# Designing a minibinder against the ribonuclease VapC

The binder covers a mostly helical surface of the bacterial ribonuclease VapC, where hydrophobic side chains lie among charged ones. It is a 74-residue minibinder that meets this surface mainly through its first helix.

Target sequence: MITAVDTNVVLDLFLGESPFHAESRDKLVEAYDAGAIVICDIVYAELVPRFGDRAALDGALRELNAVVSPIDTGIAYEAGLRWTRYRRSGGTRERILPDFLIGAHAIASADRFLTRDRRFFASYFPDLTMA

Starting binder: QKKSLKFIFEELRFYLKLNAIIRNLRRYLNESEEGAGLSEEEKKEIVAGVAKILDGVDAKYDAYLDREEEKERQ

This is the structural model for those sequences.
Amino acid sequence: MITAVDTNVVLDLFLGESPFHAESRDKLVEAYDAGAIVICDIVYAELVPRFGDRAALDGALRELNAVVSPIDTGIAYEAGLRWTRYRRSGGTRERILPDFLIGAHAIASADRFLTRDRRFFASYFPDLTMA
Amino acid sequence: QKKSLKFIFEELRFYLKLNAIIRNLRRYLNESEEGAGLSEEEKKEIVAGVAKILDGVDAKYDAYLDREEEKERQ
């Protein structure tokens, strides 16, 4: 079982102040036991400003045995198609494209996806299995 | 909830070990000769019983971590 993980769940665990800490910890522990944890390059980049340095970030990912799995042009194209549908349905948020890249990566690279933003991903990725 | 990375890593390792105990118990019950004589219901009951005991251990460990974090703030 491969679980792709969104930025918010990783931060819930490692920021220590999150009201979602215990919930996200338990889900990440279950995902670790079920097999592999993957994150894409976008998630890695979004984590950077929340850790003091690269050693702290890489150490935290190592504790989860999380592997960074890259976004290729096939994933990027699929994200672009779903982002186009979002915009045509009236979506105006310019910073929403990273979420489409994360979702497209999860479909291509994992068996399920772990996020707190379940409604957004259910809406634009109905083919994505939610963890 | 407000823990340093050191305590978060310790907490994570602890919960990973607890979950591994349950996983190994399930594997043993499903793969061993001793387990072959048990119904699926009996296996579920054994796992649930051990999980309940481990819930008590994790509550004590959470209390321990909260006390250690509070000491570091003072």

The structures and binding effects described here may be plausible, but all are computed, not measured. Each step makes one or more changes to the binder and compares the result with the best design so far, initially the starting sequence.

## The first helix and its partners

Step 1. What do Leu5Met, Phe9Ile and Asn19Lys do together?

Prediction: The set is harmless but brings no gain, so it is not kept. Met5 rests against the target's Phe14 and Phe51, as leucine did. Ile9 still touches the target's Glu63 but loses the ring's contacts with Phe14 and Ala60. Lys19 stays beside the target's Val29 and Asp33, without asparagine's hydrogen bond to Asp33. Gains and losses may be cancelling.

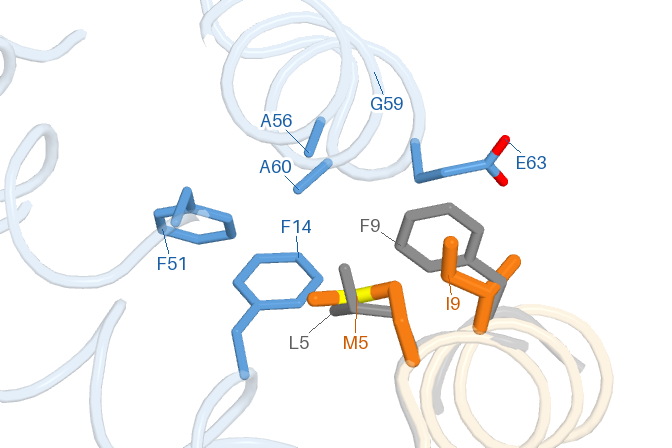
Phe9Ile and Leu5Met near the target's Phe14, Phe51, Ala60 and Glu63, with old side chains in gray, new ones in orange and target residues in blue. In every panel, a dashed line is a polar contact in that particular model; only those that persist from model to model count as bonds in the text.

Step 2. How does Phe9Ile fare alone?

Prediction: It ranks worse and is dropped. The binder's Phe9 spans the target's Phe14, Ala60 and Glu63, whereas the isoleucine variant cannot be placed reliably. A smaller, branched side chain probably covers this patch less well, a cost the other changes in step 1 may have offset.

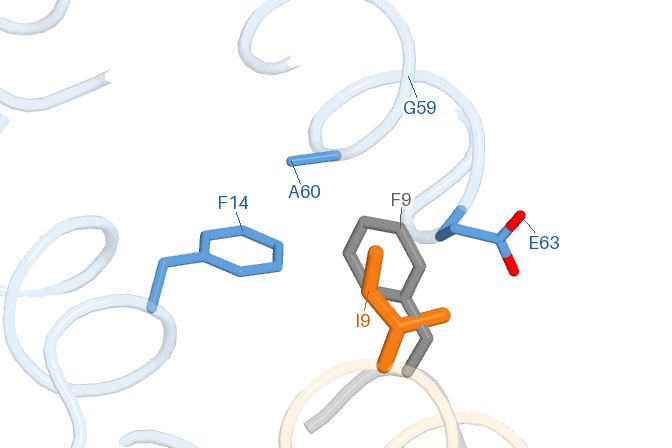
Phe9Ile with the target's Phe14, Gly59, Ala60 and Glu63.

Step 3. What is the effect of Glu11Ser?

Prediction: The variant underperforms in silico and is set aside. The binder's Glu11 forms a hydrogen bond with the target's His21 and a salt bridge with Arg25. Serine is short and uncharged, which may explain why no dependable binding arrangement emerges.

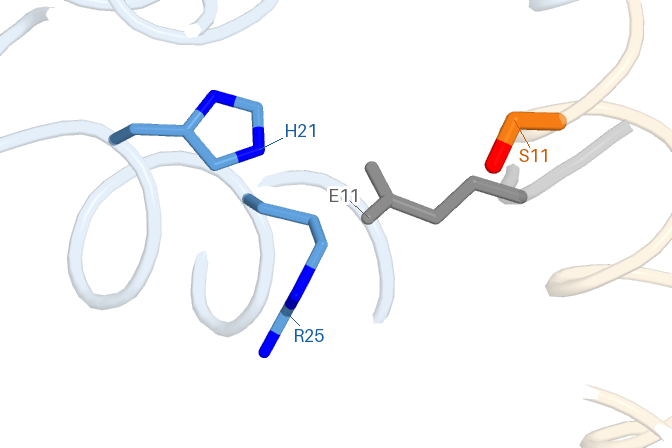
Glu11Ser beside the target's His21 and Arg25.

Step 4. What happens when Phe9Ile is paired with Tyr15Arg?

Prediction: The pair is harmful in the model, so the starting design stands. The binder's Tyr15 lies against the target's Arg25, where another arginine could be repelled. However, the variant's placement is uncertain and Phe9Ile is already unfavorable alone, so the effect of Arg15 is unknown.

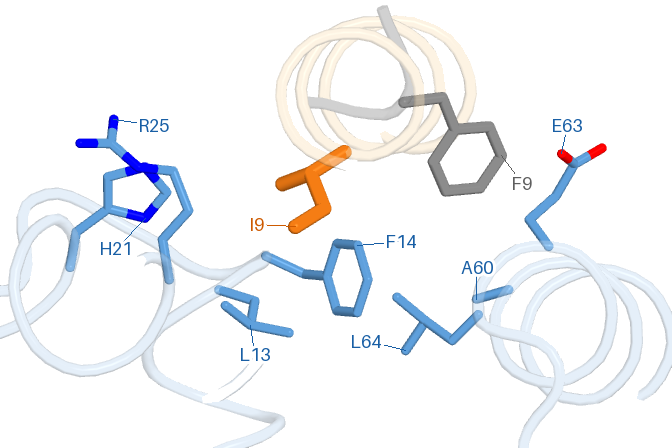
Phe9Ile amid target residues including Phe14, Ala60 and Glu63.

## Along the helix toward the target's Asp33

Step 5. How does the design respond to Leu5Met, Glu10Leu and Leu16Ile?

Prediction: It outperforms the start in silico, and all three changes are carried forward. Met5 keeps the target's Phe14 and Phe51 as partners, and Ile16 keeps Val29 and Tyr32. Binder position 10 has no lasting contact with the target before or after. The hydrophobic fit may be subtly better, but no single change can be credited.

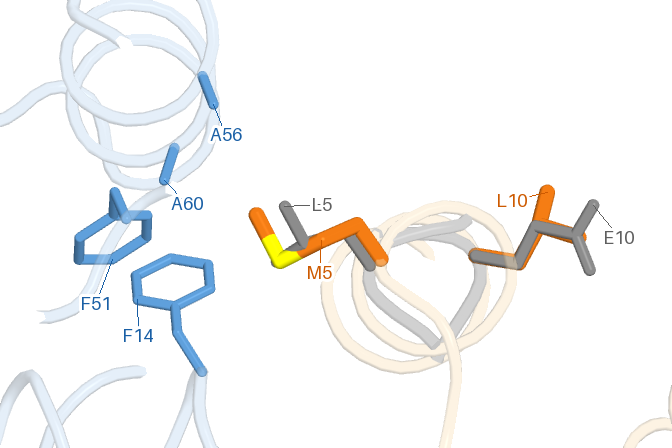
Leu5Met and Glu10Leu, shown with the target's Phe14, Phe51, Ala56 and Ala60.

Step 6. What does Asn19Lys do by itself?

Prediction: Computed affinity increases, and Lys19 joins the best design so far. The hydrogen bond to the target's Asp33 is lost, but lysine remains against Val29 and Asp33 and also reaches Glu30. A long, positive side chain plausibly suits this acidic neighborhood, although no salt bridge appears.

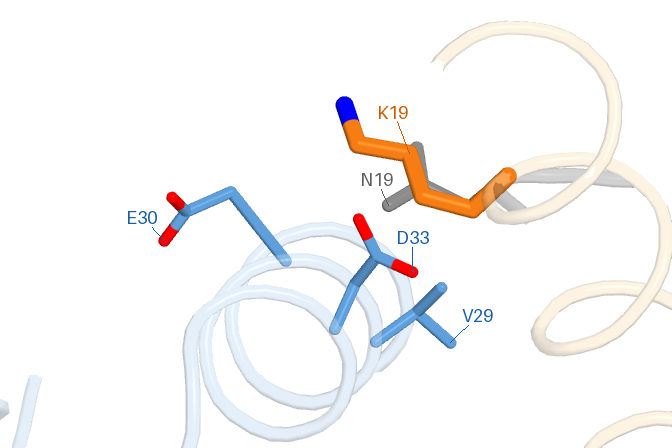
Asn19Lys near the target's Val29, Glu30 and Asp33.

Step 7. Where does Glu11Asp leave the design?

Prediction: It ranks far worse, so Glu11 stays. The model no longer settles on a position for the binder. Aspartate has the same charge but is one carbon shorter. Taken with the serine result, this suggests that engaging the target's His21 and Arg25 takes reach as well as charge.

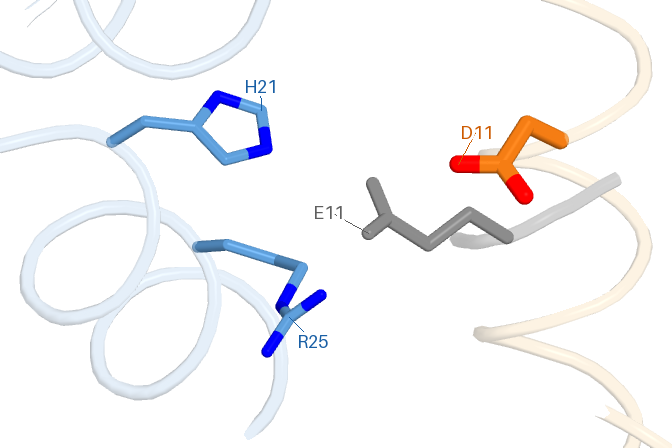
Glu11Asp with the target's His21 and Arg25.

Step 8. What follows from Ile16Met?

Prediction: The variant is less likely to bind, by the model, and Ile16 is retained. Methionine keeps the contacts with the target's Val29 and Tyr32 and adds Leu64, so the contacts do not explain the decline. One possibility is that its flexible chain costs more to hold in place.

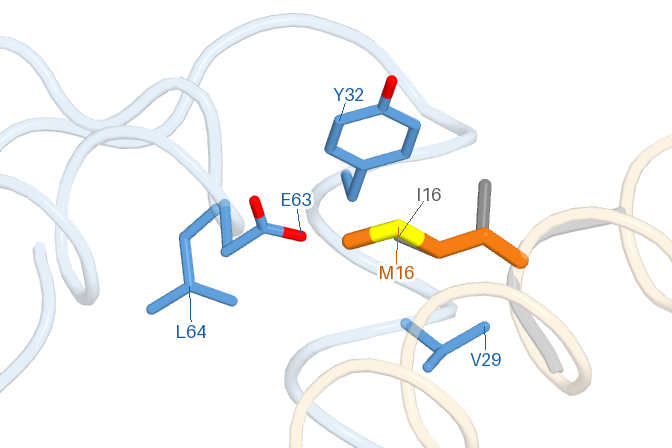
Ile16Met among the target's Val29, Tyr32, Glu63 and Leu64.

Step 9. How does Arg23Asn compare?

Prediction: Expected affinity decreases, and the change is discarded. The binder's Arg23 lies against the target's Asp33 and forms a salt bridge with it. Asparagine offers a hydrogen bond instead, which seems a poorer match for the negative charge.

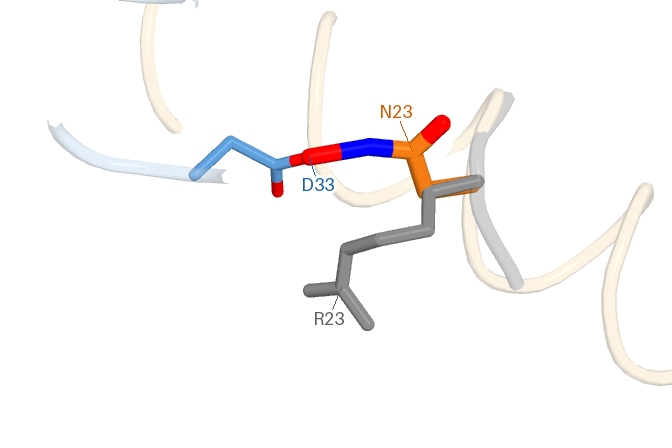
Arg23Asn beside the target's Asp33.

## The binder's opening loop

Step 10. What is the result of Lys3Arg?

Prediction: This change is helpful in the model and is kept. Neither side chain stays in contact with the target. Elsewhere, the binder's Phe9 now also touches the target's Gly59. The helix may sit a little differently, but any link to position 3 is indirect.

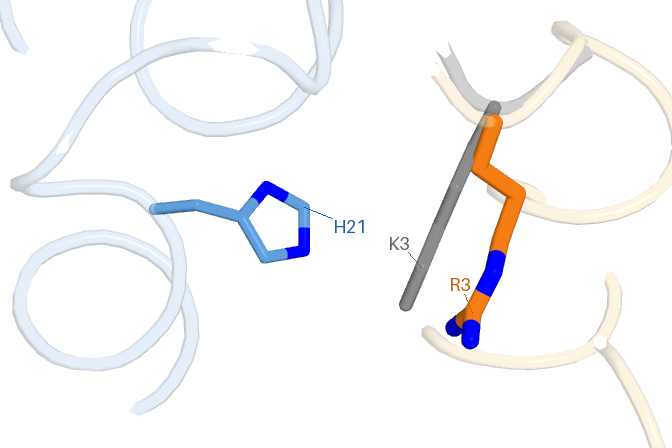
Lys3Arg, shown with the target's His21.

## The middle of the interface

Step 11. What comes of combining Phe9Met, Glu11Ala and Ile16Val?

Prediction: The combination underperforms badly in silico and is dropped. No trustworthy complex results. The binder gives up the ring that covers the target's Phe14, Gly59, Ala60 and Glu63, the acid that pairs with His21 and Arg25, and some bulk against Val29 and Tyr32. Earlier steps cast suspicion on positions 9 and 11, but the effects cannot be separated.

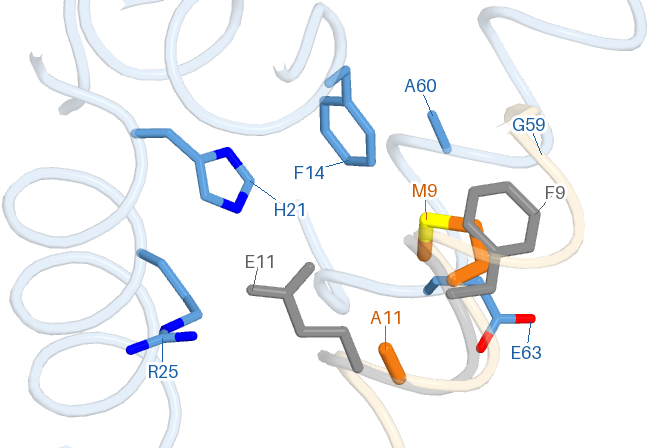
Phe9Met and Glu11Ala with the target's Phe14, His21, Arg25, Ala60 and Glu63.

Step 12. How do Leu12Pro, Arg23Tyr and Asp62Phe fare?

Prediction: Modelled affinity decreases sharply, and none is kept. The variant's placement is unresolved. The binder's Leu12 nestles against the target's Leu13, Glu63 and Leu64, and proline here could distort the helix. Tyr23 cannot form the salt bridge to the target's Asp33. Asp62, on the binder's second helix, starts with a salt bridge to the target's Arg25 but by now only grazes it. Any of these changes could contribute.

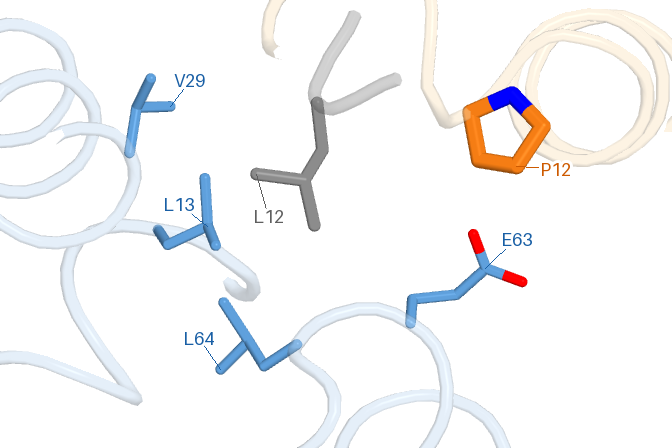
Leu12Pro near the target's Leu13, Glu63 and Leu64, with the variant laid onto the earlier design's pose.

Step 13. What about Ile8Val, Glu11Thr and Arg23Ala?

Prediction: This variant is much less likely to bind, by the model, and is not adopted. It finds no convincing position on the target. Valine offers less hydrophobic surface than Ile8 does to the target's Leu13 and Phe14, while the other changes remove the charges that pair with Arg25 and Asp33. The losses probably add up.

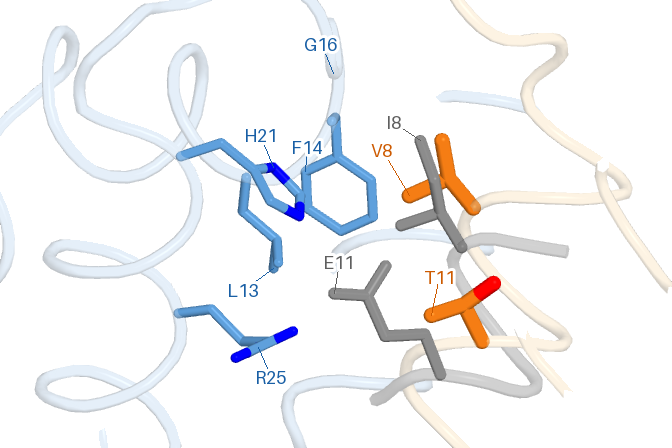
Ile8Val and Glu11Thr near the target's Leu13, Phe14, His21 and Arg25.

Step 14. What do Leu12Tyr and Tyr15Glu do as a pair?

Prediction: They are very harmful in silico and are left behind. The binder adopts a different pose. Tyr12 leaves the target's Leu13 and Leu64, meets Phe14, Gly59, Ala60 and Glu63, and hydrogen-bonds to the backbone of Ala56. Glu15 holds no steady contact, whereas Tyr15 touched the target's Arg25 and Val29. Tyrosine may be too large for leucine's site, though the loss of the ring at 15 could also matter.

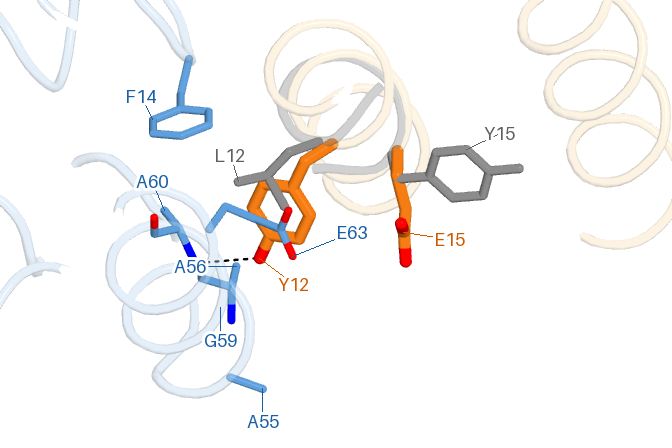
Leu12Tyr and Tyr15Glu with the target's Phe14, Ala56, Ala60 and Glu63, the old binder laid onto the new pose.

## The center and the periphery

Step 15. What does Arg73Lys do?

Prediction: The design ranks about the same, and the change is not taken up. Near the end of the binder's second helix, this swap preserves the charge, and neither residue engages the target.

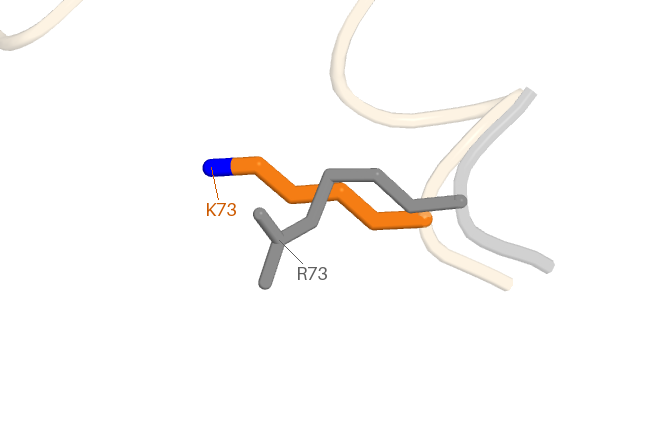
Arg73Lys, with no target residue close enough to draw.

Step 16. How do Lys2Val, Ile8Glu and Glu11Met perform?

Prediction: They rank far worse and are discarded. The model cannot place this binder with confidence. Its Lys2 only brushes the target's Leu15, Gly16 and Glu17, so the other changes are likelier causes. Glu8 would put a charge against the target's hydrophobic Leu13 and Phe14, and Met11 has length but no charge to offer Arg25.

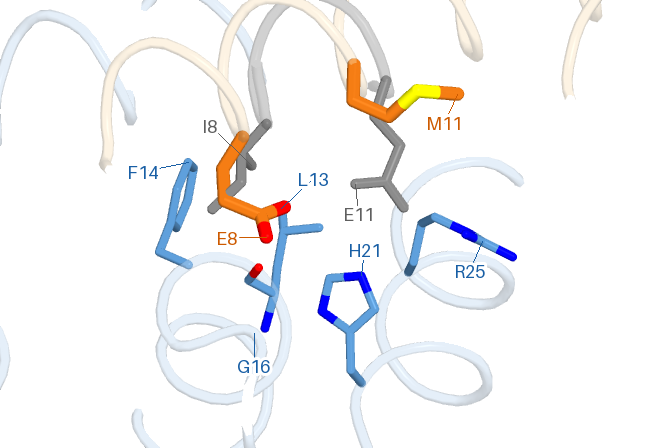
Ile8Glu and Glu11Met near the target's Leu13, Phe14, His21 and Arg25.

Step 17. What is the effect of Leu12His?

Prediction: Computed affinity decreases steeply, so Leu12 remains. The complex becomes uncertain, and here the loss traces to one position. A rigid, polar ring probably fits poorly between the target's Leu13 and Leu64. This agrees with the proline and tyrosine variants, although those carried other changes.

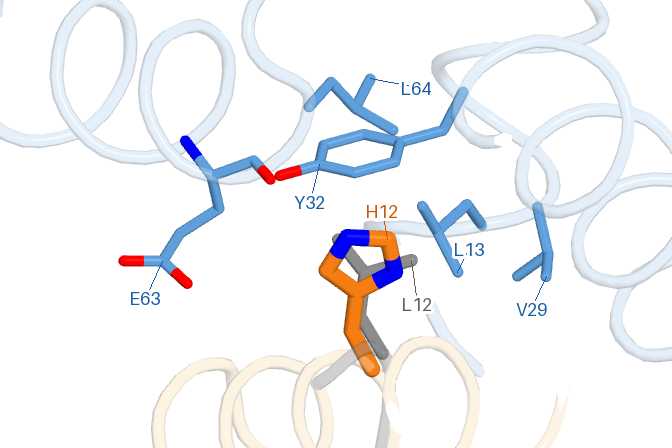
Leu12His near the target's Leu13, Glu63 and Leu64, with the variant laid onto the earlier design's pose.

Step 18. How does Phe7Tyr compare?

Prediction: It is harmless in the model, and the best design so far stays as it is. Binder position 7 is on the first helix, but neither ring makes lasting contact with the target, so the added hydroxyl presumably has little to act on.

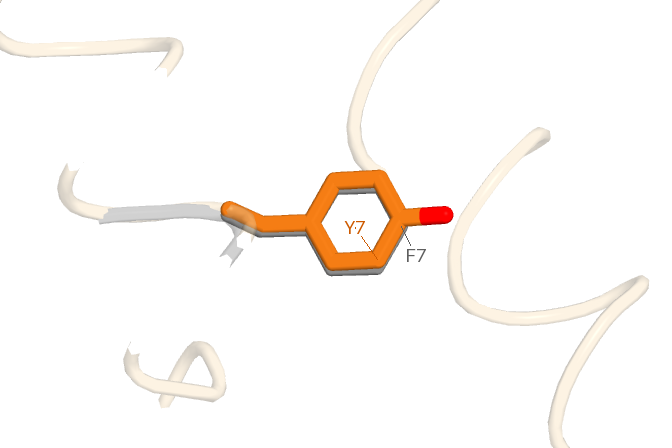
Phe7Tyr, with no target residue near enough to show.

Step 19. What happens with Asp58Ala and Arg73Lys together?

Prediction: The pair outperforms the best design so far in silico, and both changes are kept. Neither position, on the binder's second helix, engages the target, but the binder's Tyr15 gains a hydrogen bond to the target's Arg25. Since Arg73Lys alone was neutral, Asp58Ala is the likelier contributor. Alanine favors helices and may steady the fold, though the contacts do not establish this.

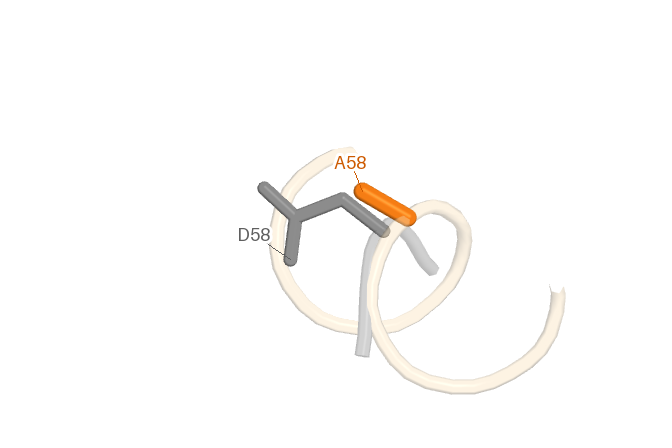
Asp58Ala, with no target residue within drawing range.

## The complete interface

The best design overall carries Lys3Arg, Leu5Met, Glu10Leu, Leu16Ile, Asn19Lys, Asp58Ala and Arg73Lys. It ranks far better than the start, and its interface is predicted with confidence.

Final binder: QKRSMKFIFLELRFYIKLKAIIRNLRRYLNESEEGAGLSEEEKKEIVAGVAKILDGVAAKYDAYLDREEEKEKQ

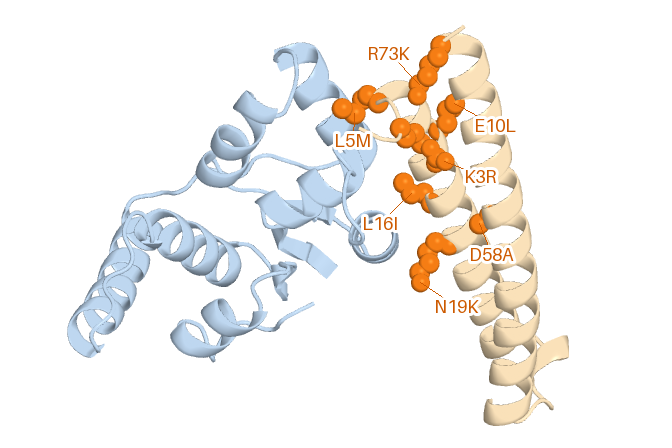
The whole final complex, with the target in pale blue, the binder in pale orange and side chains that differ from the start as orange spheres.

## What this target wants from a binder

The predictions favor a single helical face that combines hydrophobic contacts with well-placed charges. Binder positions 9 and 12 appear central: an aromatic ring at 9 covers the target's Phe14 and the stretch from Gly59 to Glu63, while leucine at 12 fits against Leu13 and Leu64. Around them, the binder's Met5 and Ile8 meet the target's Phe14, and Ile16 meets Val29 and Tyr32. The evidence for these three exact choices is less direct.

For the target's His21 and Arg25, the model prefers a full-length glutamate at binder position 11. For the acidic patch at the target's Glu30 and Asp33, it prefers lysine at 19 and arginine at 23. The binder's Tyr15 hydrogen-bonds to the target's Arg25, and its Arg13 pairs with Glu63, though neither is tested alone. Changes away from the interface can also help, for less certain reasons.

The predictions argue against shortening or neutralizing the binder's Glu11, removing the charge at 23, using isoleucine at 9 or methionine at 16, and placing a polar ring at 12. Combined changes also suggest avoiding proline at 12 and a charge at 8.